Q: The target has only one tryptophan. It sits on a helix, and the light chain of a starting antibody Fv lies against it. What is this target, and what are the two sequences?

A: It is a glycerol dehydratase reactivase beta/small subunit family protein from Fusobacterium, possibly one domain of it. Every structure and every verdict on binding here comes from computation; none has been measured at the bench. Residues are numbered sequentially along each chain.

Target sequence: MDEFIGIHIHINKKIASNSVIKSIFWGIEEEGIPYKTYEIEEGNSDSLGYEASKISRLGVGIGVDDNYITLYYEKLNLGEALFKYKTLSKENILRSLGKNAARLIKGEPFTIPKD

Starting antibody, the first parent: VH: EVQLQESGPSLVKPSQTLSLTCSVTGDSITNGSWSWIRKFPGNKLEYMGYIFYEDYTYYHPSLKSRISITRDTSKNQYYLQLNSVTTEDTATYYCARLAKGYWGQGTSVTVSS VL: DIVLTQSPATLSVTPGDSVSLSCRASQSVMLLLHWYQQKSHESPRLLIKYADTLDSGIPSRFSGSGSGTDFTLSINSVETEDFGMYFCQQSDGNTTTFGGGTKLEIK

Computed backbone of the complex, before any changes:
């Protein structure tokens, strides 16, 4: 039983060692919500983010694969990610996804990155 | 500059409750997760728990029956209570903002008759 | 719980030597591994965050590497001020744990 309360981040094993994912962690930590990572053998960013949002007690999940990073809220359907960006985007874009995961929990306005 | 400072008794009797205060300056405790860590004789560090947004807490399972972490955002302080202490709770207690690497100076607590 | 095993327990060196300290996790923590230094009568000082990122103000002779389960802290040309305890810490979720430490001492 997972007693963790916070943001769940499901990460495809293929990308789990890539330093680009740190930008997501930095964004979340700036907003001050705990997060827990799960290395998953198979799955794309949408399926990973969707499942993470369903398991999270706060209803917020992030999915990461080698192509895309997604943010899901528990009431959204698969394919309806709140945000979806390419995994190899600029640091500020990936950081904004992490910030917005925390802001979703807190009910605060989203930050919109400039590309 | 963020600073954390622990305060509380240096001596507590067995079976009593240990109560410590962390006073924070330079940032609001509403931002982030705020932790308690202790260091036993012999330099072993033990993570105790944290408090964050809307007073959600996490406690290490070995302490869950005895520990409480609370905060007062108007005073920018957060607190540790550890019930039913024994001599095995003798340690230096730290408050910390771990994600940023900020630690208090630590407070030495001895549990003894 | 994730167990962090540090080795060696004690490392005796002469100033100017280069050394490596090991931290092994019982399961993957990906990049969520951090390194602290603690000198006698001082609070822990963050050195390396997220496996390989030097914290602000930390000398460049310190570096970190690794991911998953195996991590290394390297000190290139140890200085007299570097002697003390070194701890690794993992920060994934609610299972934050510390390693048992490596004591770096003068030979």
């Amino acid at each position: 039983m997972d007693e963790f309360i916070g943001i769940h981040i499901h990460i495809n094993k293929k990308i789990a060692s890539n330093s680009v994912i740190k930008s997501i962690f930095w964004g979340i930590e700036e907003e001050g919500i705990p997060y827990k990572t799960y290395e998953i053998e198979e799955g794309n960013s949408d399926s990973l983010g969707y499942e993470a949002s369903k398991i999270s007690r706060l209803g917020v999940g992030i999915g990461v694969d080698d192509n895309y990073i997604t943010l899901y809220y528990e009431k959204l359907n698969l394919g309806e990610a709140l945000f979806k960006y390419k995994t190899l985007s600029k640091e500020n874009i990936l950081r904004s996804l992490g910030k917005n995961a925390a802001r979703l929990i807190k009910g605060e306005p989203f930050t919109i990155p400039k590309d | 500059e963020v600073q954390l400072q622990e305060s509380g008794p240096s001596l507590v009797k067995p079976s009593q409750t240990l109560s410590l205060t962390c006073s924070v300056t330079g940032d609001s405790i509403t931002n982030g997760s705020w932790s308690w860590i202790r260091k036993f004789p012999g330099n072993k560090l033990e993570y105790m728990g944290y408090i964050f947004y809307e007073d959600y807490t996490y406690y290490h399972p070995s302490l869950k029956s005895r520990i409480s972490i609370t905060r007062d955002t108007s005073k920018n302080q957060y607190y540790l209570q550890l019930n039913s202490v024994t001599t095995e709770d003798t340690a230096t207690y730290y408050c910390a903002r771990l994600a940023k690497g900020y630690w208090g100076q630590g407070t030495s607590v001895t549990v003894s008759s | 719980d994730i167990v962090l095993t540090q080795s060696p327990a004690t490392l005796s060196v002469t100033p100017g030597d280069s050394v490596s300290l090991s931290c092994r996790a019982s399961q993957s923590v990906m990049l969520l591994l951090h390194w602290y230094q603690q000198k006698s009568h001082e609070s822990p000082r963050l050195l390396i965050k997220y496996a390989d990122t030097l914290d602000s103000g930390i000398p460049s002779r310190f570096s970190g590497s690794g991911s998953g389960t195996d991590f290394t802290l390297s000190i290139n040309s140890v200085e007299t001020e570097d002697f003390g305890m070194y701890f690794c810490q993992q920060s994934d979720g609610n299972t934050t744990t510390f390693g048992g430490g490596t004591k770096l001492e003068i030979k």

The tryptophan is W26. VL covers it along with the neighboring target residues K22, F25 and E29, while VH sits over target I5, I33, P34 and K106.

Q: Start with VH, in CDR-H2. The first mutant has F to N at position 52 and Y to R at position 53. In the parent, F52 packs against target I5, I33 and P34, and Y53 against target I33, I105 and K106. What happens?

A: The pair is predicted to be strongly harmful, and the parent stays. The model no longer settles on a reliable pose, so there are no new contacts to read. One likely factor is that R53 brings a positive charge toward target K106, which is also positive.

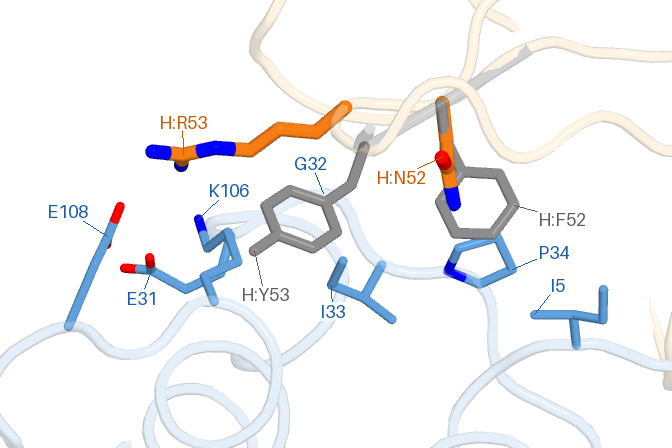
VH F52N and Y53R laid onto the parent's pose near target I5, I33, P34 and K106, with old side chains gray, new ones orange and target residues blue. Here and below, any dashes link polar atoms that lie close in one sampled model; the text goes by what most predictions agree on, which may be fewer bonds.

Q: Now VL. The mutant has L to D at position 31 in CDR-L1 and Y to K at position 50 in CDR-L2. L31 packs on target I21 and K22. Y50 covers K22, F25 and W26, its backbone hydrogen-bonds to K22, and its side chain hydrogen-bonds to E29.

A: Strongly harmful, by prediction. The binding mode is lost, and the parent is kept. K50 would put a lysine where the tyrosine met target K22, so repulsion between like charges may contribute. The two substitutions cannot be separated.

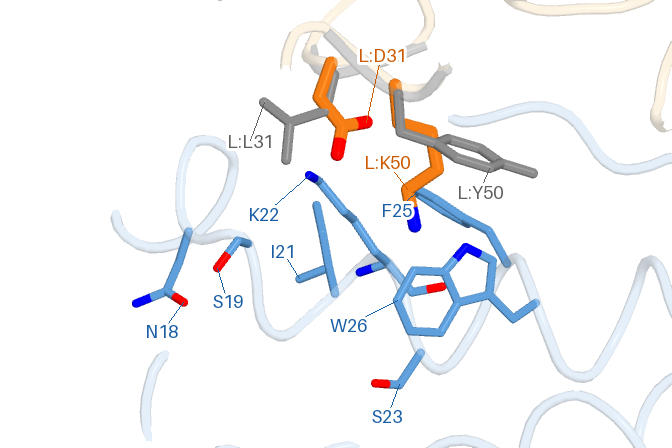
VL L31D and Y50K laid onto the parent's pose, with target I21, K22, F25 and W26 among the residues drawn.

Q: Next, a triple mutant: G to A at position 32 and Y to E at position 56 in VH, with L to R at position 31 in VL. VH G32 only grazes target G32, VH Y56 packs on target I5 and L58, and VL L31 packs on target I21 and K22.

A: This one, too, is predicted to be strongly harmful, with no dependable placement of the antibody. The parent does not change. Two of the new side chains are charged where the old ones lay against greasy target residues, which may be part of the problem.

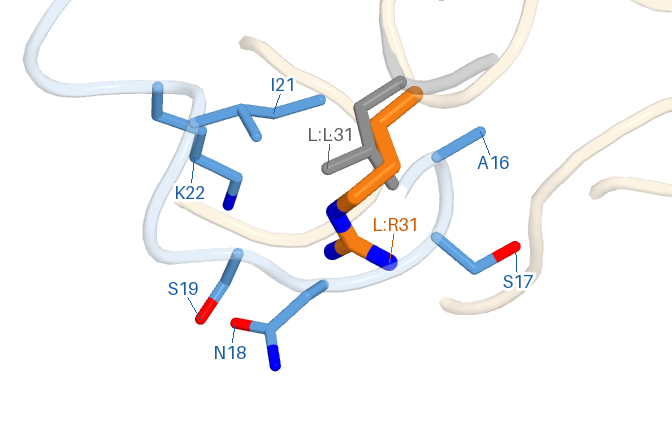
VL L31R laid onto the parent's pose, near target A16, S19, I21 and K22.

Q: What about Y to Q at position 53 in VH, combined with M to R at position 30 and Y to M at position 50 in VL? VH Y53 touches target I33, I105 and K106. VL M30 touches target I11, A16, T37 and E39, and VL Y50 has the contacts with K22, F25, W26 and E29 already described.

A: The prediction is strongly harmful, and the parent carries on unaltered. The interface cannot be modelled with confidence. Two aromatic rings disappear at once, a plausible cost, though the trial doesn't show which substitution matters most.

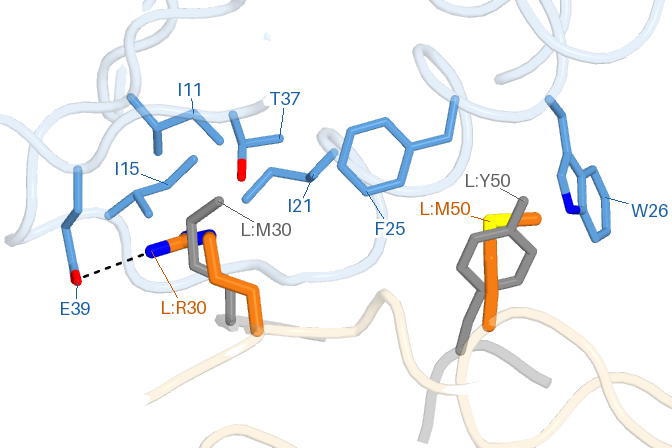
VL M30R and Y50M, with target I11, F25, W26, T37 and E39 among the residues drawn.

Q: The next mutant has Y to R at position 50 and Y to G at position 53 in VH, plus D to E at position 52 in VL. VH Y50 packs on target P34, VH Y53 on I33, I105 and K106, and VL D52 forms a salt bridge with target K22.

A: It is predicted to be harmful, and strongly so. The parent remains, and the mutant's pose is too uncertain to give contacts. Glycine has no side chain to replace the tyrosine at VH position 53, which may hurt. D to E keeps the negative charge, but its own effect is hidden by the others.

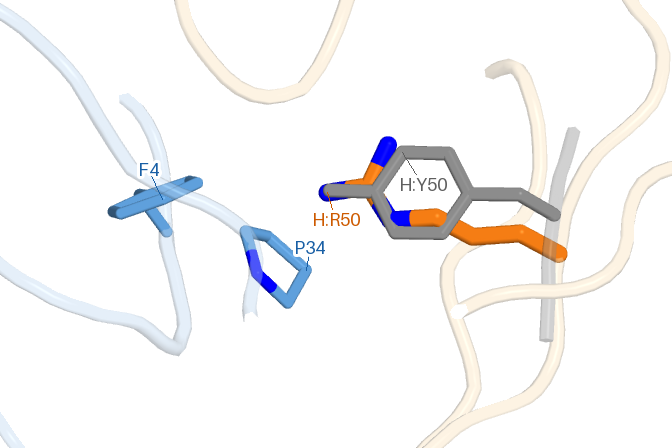
VH Y50R beside target F4 and P34.

Q: Here is a single substitution: S to A at position 33 of VH, in CDR-H1. The serine makes only light contact with target G32.

A: Harmless, according to the prediction. The outcome is about level, so the parent is kept. A33 lightly touches target G32 and P34. The serine hydroxyl makes no listed hydrogen bond to the target, so losing it probably costs little.

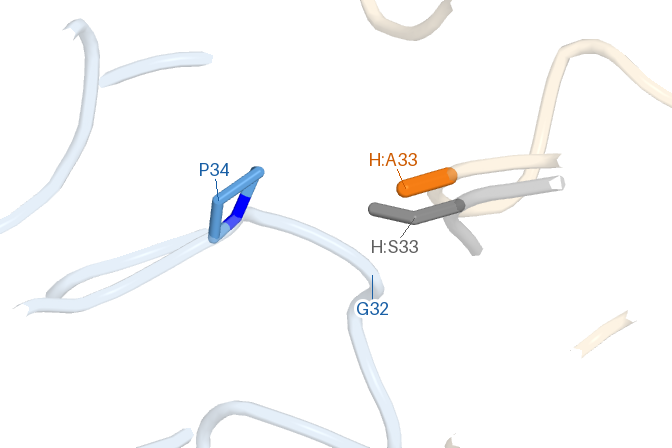
VH S33A beside target G32 and P34.

Q: Back to VH position 53, this time Y to H alone. Again, the tyrosine packs on target I33, I105 and K106.

A: This is predicted to be harmless, and the parent stays in place. H53 still packs on target I33 and K106 but loses I105. Histidine is smaller but also has a flat aromatic ring, which may be why most of the contact survives.

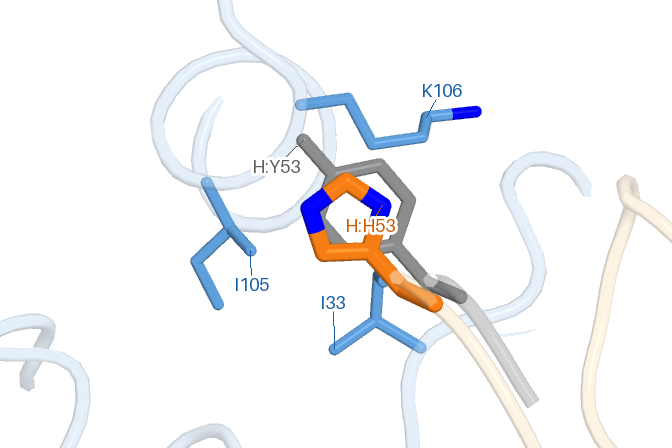
VH Y53H beside target I33, I105 and K106.

Q: And Y to F at that same VH position, which removes only the hydroxyl from the ring that covers target I33, I105 and K106?

A: The predicted effect is again neutral, so the parent is unchanged. F53 packs on the same three target residues. The ring appears to do most of the work here, with the hydroxyl adding little in this parent.

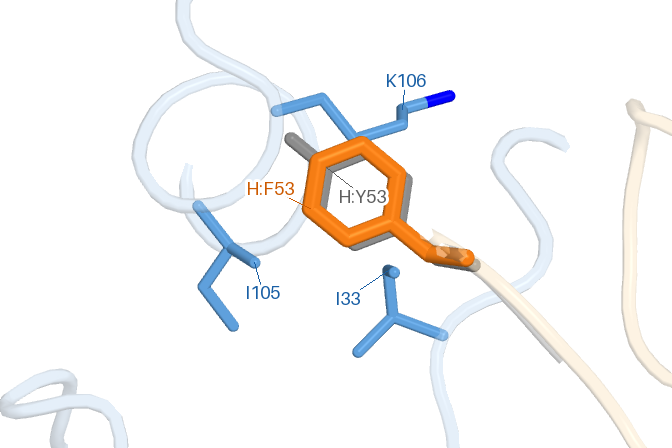
VH Y53F beside target I33, I105 and K106.

Q: Then Y to M at position 53 of VH, together with D to W at position 52 of VL. The tyrosine has those same three contacts, and the aspartate has its salt bridge with target K22.

A: The mutant is predicted to be strongly harmful; the parent is retained. No credible pose comes out of the model. Tryptophan has no charge to pair with target K22, a likely loss, but the methionine was changed in at the same time and may share the blame.

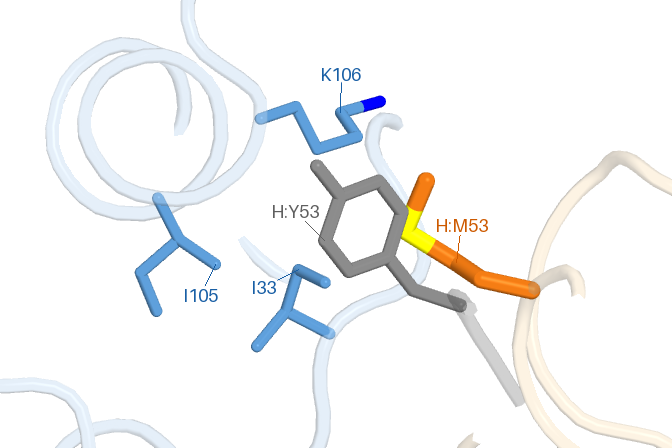
VH Y53M laid onto the parent's pose beside target I33, I105 and K106.

Q: In CDR-L1, try L to I at position 32 of VL. The leucine packs on target F25 and Y35.

A: That substitution is predicted to be harmless, and the parent holds. I32 keeps F25 but loses Y35. Nearby, VL M30 drops its contacts with target A16 and T37, and VL L31 trades I21 for N18, while the side chain of VH R97 gains a hydrogen bond to the backbone of target E29. Isoleucine is as greasy as leucine and about the same size, which probably limits the damage.

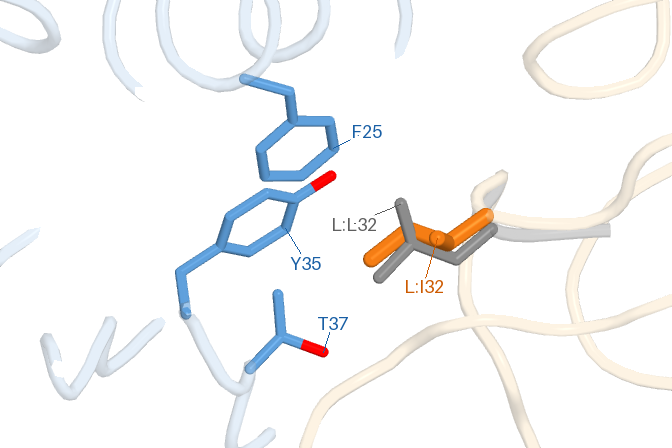
VL L32I beside target F25, Y35 and T37.

Q: Another triple: S to A at position 33 and Y to T at position 53 in VH, with D to L at position 52 in VL. The serine grazes target G32, the tyrosine packs on I33, I105 and K106, and the aspartate pairs with K22.

A: Strongly harmful is the prediction, with no pose to rely on and no change of parent. S to A is harmless on its own, so suspicion falls on the other two. Leucine cannot replace the aspartate's charge beside target K22, one possible reason.

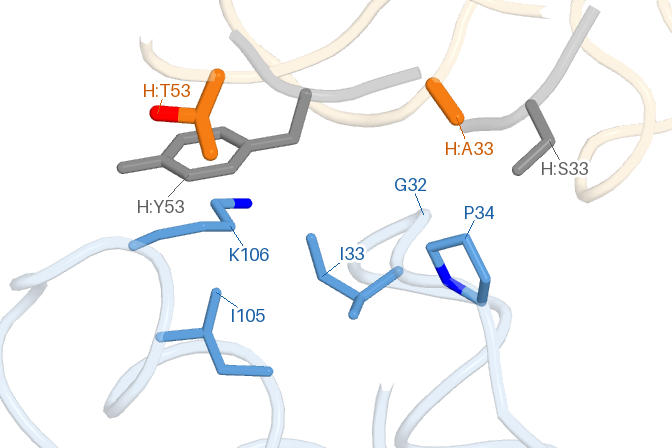
VH S33A and Y53T beside target G32, I33, P34, I105 and K106.

Q: Now A to S at position 99 of VH, in CDR-H3, with T to D at position 53 of VL, in CDR-L2. A99 packs on target E29, and T53 hydrogen-bonds to target K22.

A: The pair is predicted to be helpful, so both substitutions are carried forward into a new parent. S99 still packs on E29. D53 packs on K22, forms a salt bridge with it and hydrogen-bonds to W26. A negative charge beside a lysine is the likely source of the gain, though the serine is not tested separately.

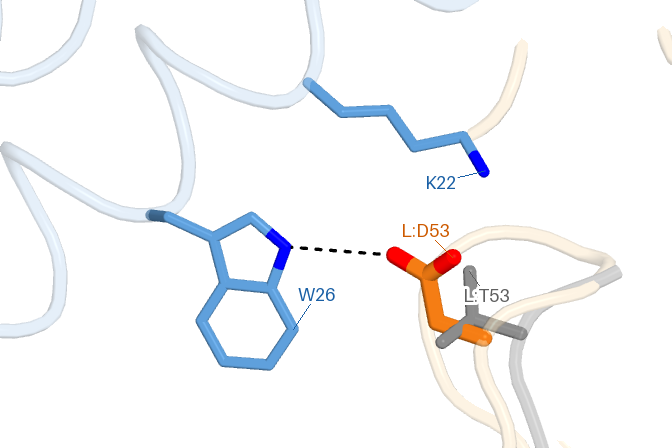
VL T53D beside target K22 and W26.

Q: From this new parent, take G to V at position 93 of VL, in CDR-L3. The glycine pairs with target Y35 through a hydrogen bond between the two backbones.

A: It is predicted to be harmful, plainly but not drastically, and the parent stays as it is. The backbone pairing with Y35 is gone, and V93 only brushes target K36. Valine's added bulk probably interferes with the close approach that glycine allows.

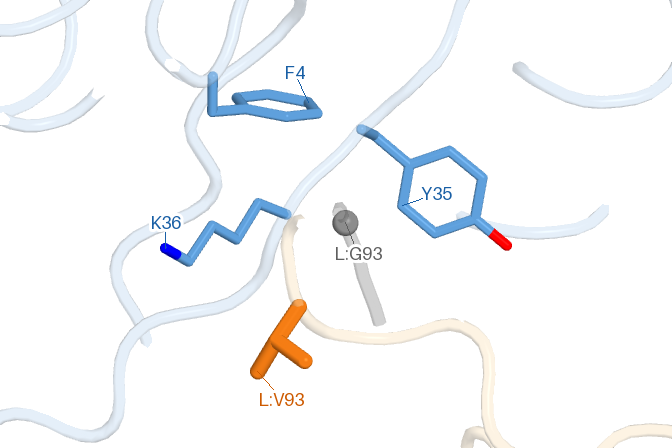
VL G93V beside target F4, Y35 and K36.

Q: Next, S to H at position 99 of VH, with L to Q at position 31 and G to Y at position 93 of VL. In the parent, S99 packs on target E29, L31 on I21 and K22, and G93 pairs by backbone with Y35.

A: This mutant is predicted to be harmful, and the parent is kept. H99 still packs on E29, but Q31 now packs on target S19 instead of I21 and K22. Y93 packs on P34 and Y35 and hydrogen-bonds to E29, yet the backbone pairing is lost, as is the contact between VL K49 and target W26. Polar glutamine is a poorer match for I21 than leucine, which may contribute.

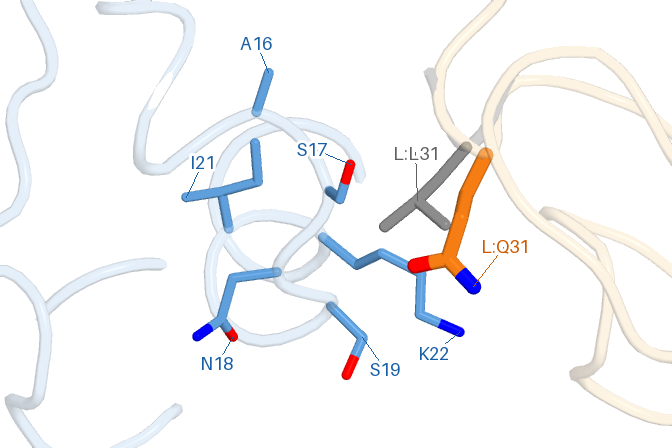
VL L31Q beside target A16, S19, I21 and K22.

Q: What if Y becomes L at position 56 of VH, while VL takes Y to E at position 50 and G to R at position 93? VH Y56 packs on target I5 and L58. VL Y50 covers K22, F25 and W26, with a backbone hydrogen bond to K22 and a side-chain one to Y35. VL G93 has its backbone pairing with Y35.

A: The combination is predicted to be strongly harmful, leaving the parent as before. L56 only grazes I5 and L58, and R93 lightly touches K36 and T37 without the backbone pairing. E50 keeps its backbone bond to K22, packs on F25 and hydrogen-bonds to W26, but it sits near target E29. Repulsion between those two acids may be one cause among several.

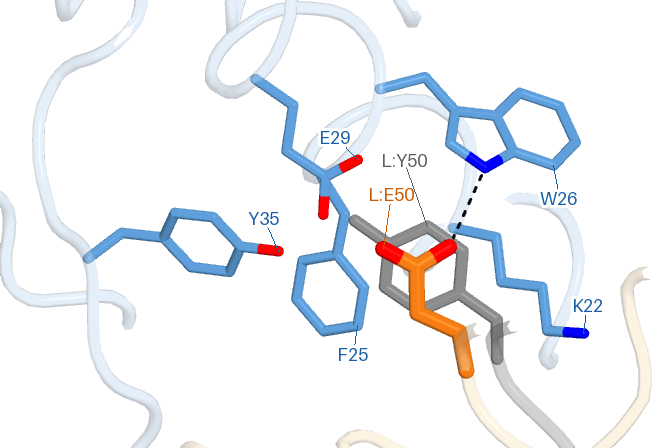
VL Y50E beside target K22, F25, W26, E29 and Y35.

Q: Then M to V at position 30 of VL, alone. The methionine packs on target I11, A16, T37 and E39.

A: The prediction is helpful, and V30 joins S99 and D53 in the parent. V30 itself makes only light contacts, with I11, A16, I21, F25, T37 and E39, while VL S67 now packs on target S17. These contacts don't clearly explain the gain; valine's smaller, still greasy side chain may simply fit more easily.

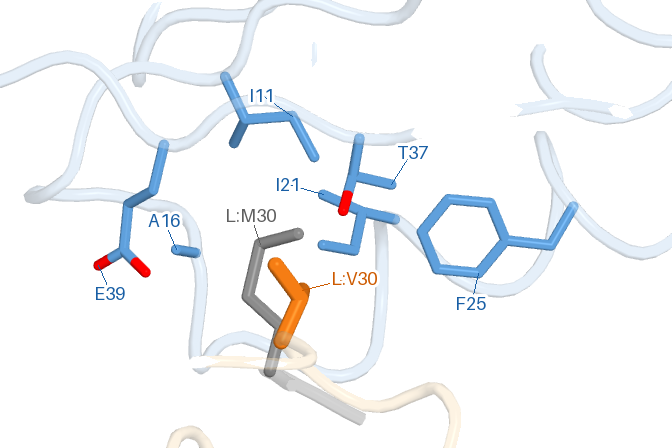
VL M30V beside target I11, A16, I21, F25, T37 and E39.

Q: And S to I at position 33 and Y to A at position 58 in VH, with N to A at position 94 in VL? S33 lightly touches target G32 and P34, Y58 has no lasting contact with the target, and N94 packs on target F4.

A: Together they are predicted to be helpful, and all three enter the parent. VH I33 now packs on target G32, I33 and P34. A58 still has no steady contact, and A94 still packs on F4. The larger greasy side chain at VH position 33 is the visible improvement, but the trial doesn't isolate it.

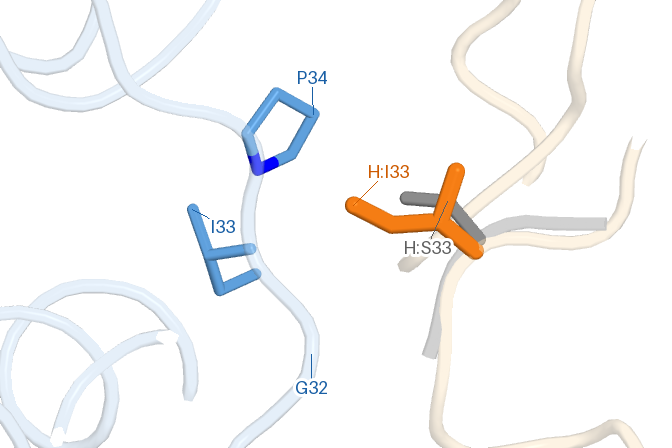
VH S33I beside target G32, I33 and P34.

Q: So which design finishes as the best?

A: This last parent does, and it is predicted to be far better than the starting antibody. It carries S33I, Y58A and A99S in VH, and M30V, T53D and N94A in VL.

Final antibody: VH: EVQLQESGPSLVKPSQTLSLTCSVTGDSITNGIWSWIRKFPGNKLEYMGYIFYEDYTAYHPSLKSRISITRDTSKNQYYLQLNSVTTEDTATYYCARLSKGYWGQGTSVTVSS VL: DIVLTQSPATLSVTPGDSVSLSCRASQSVVLLLHWYQQKSHESPRLLIKYADDLDSGIPSRFSGSGSGTDFTLSINSVETEDFGMYFCQQSDGATTTFGGGTKLEIK

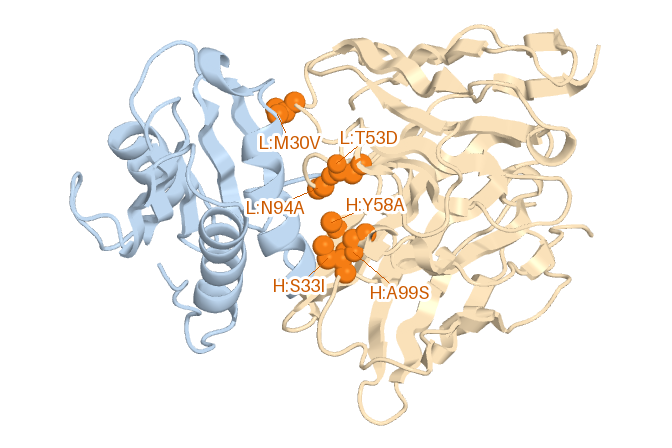
The whole final complex, with the target pale blue, the antibody pale orange and the side chains that differ from the start shown as orange spheres.

Q: What does this target want from a binder?

A: On the VH side, the predictions favor greasy and aromatic side chains: I33, Y50, F52, Y53 and Y56 over target I5, I33, P34, L58 and I105. Position 53 accepts Y, F or H. R, Q, G, M and T all appear there in failed mutants, but always with other substitutions, so the case against them is suggestive only.

On the VL side, target K22 favors acids, with D52 and D53 both pairing with it in the final model. Replacing D52 with E, W or L occurs only in failed combinations, so even the near-match E remains unresolved. Y50 looks valuable for reaching K22, F25, W26 and E29; K, M and E there all coincide with large losses, again in company. Greasy side chains suit positions 30 to 32, where V at 30 helps and I at 32 is tolerated.

The clearest thing to avoid is a side chain at VL position 93. V is harmful there by itself, and mutants with Y or R also lose the backbone pairing with target Y35. Beyond that, the predictions favor keeping positive charge away from K22 and K106, negative charge away from E29, and charged groups off the greasy patches.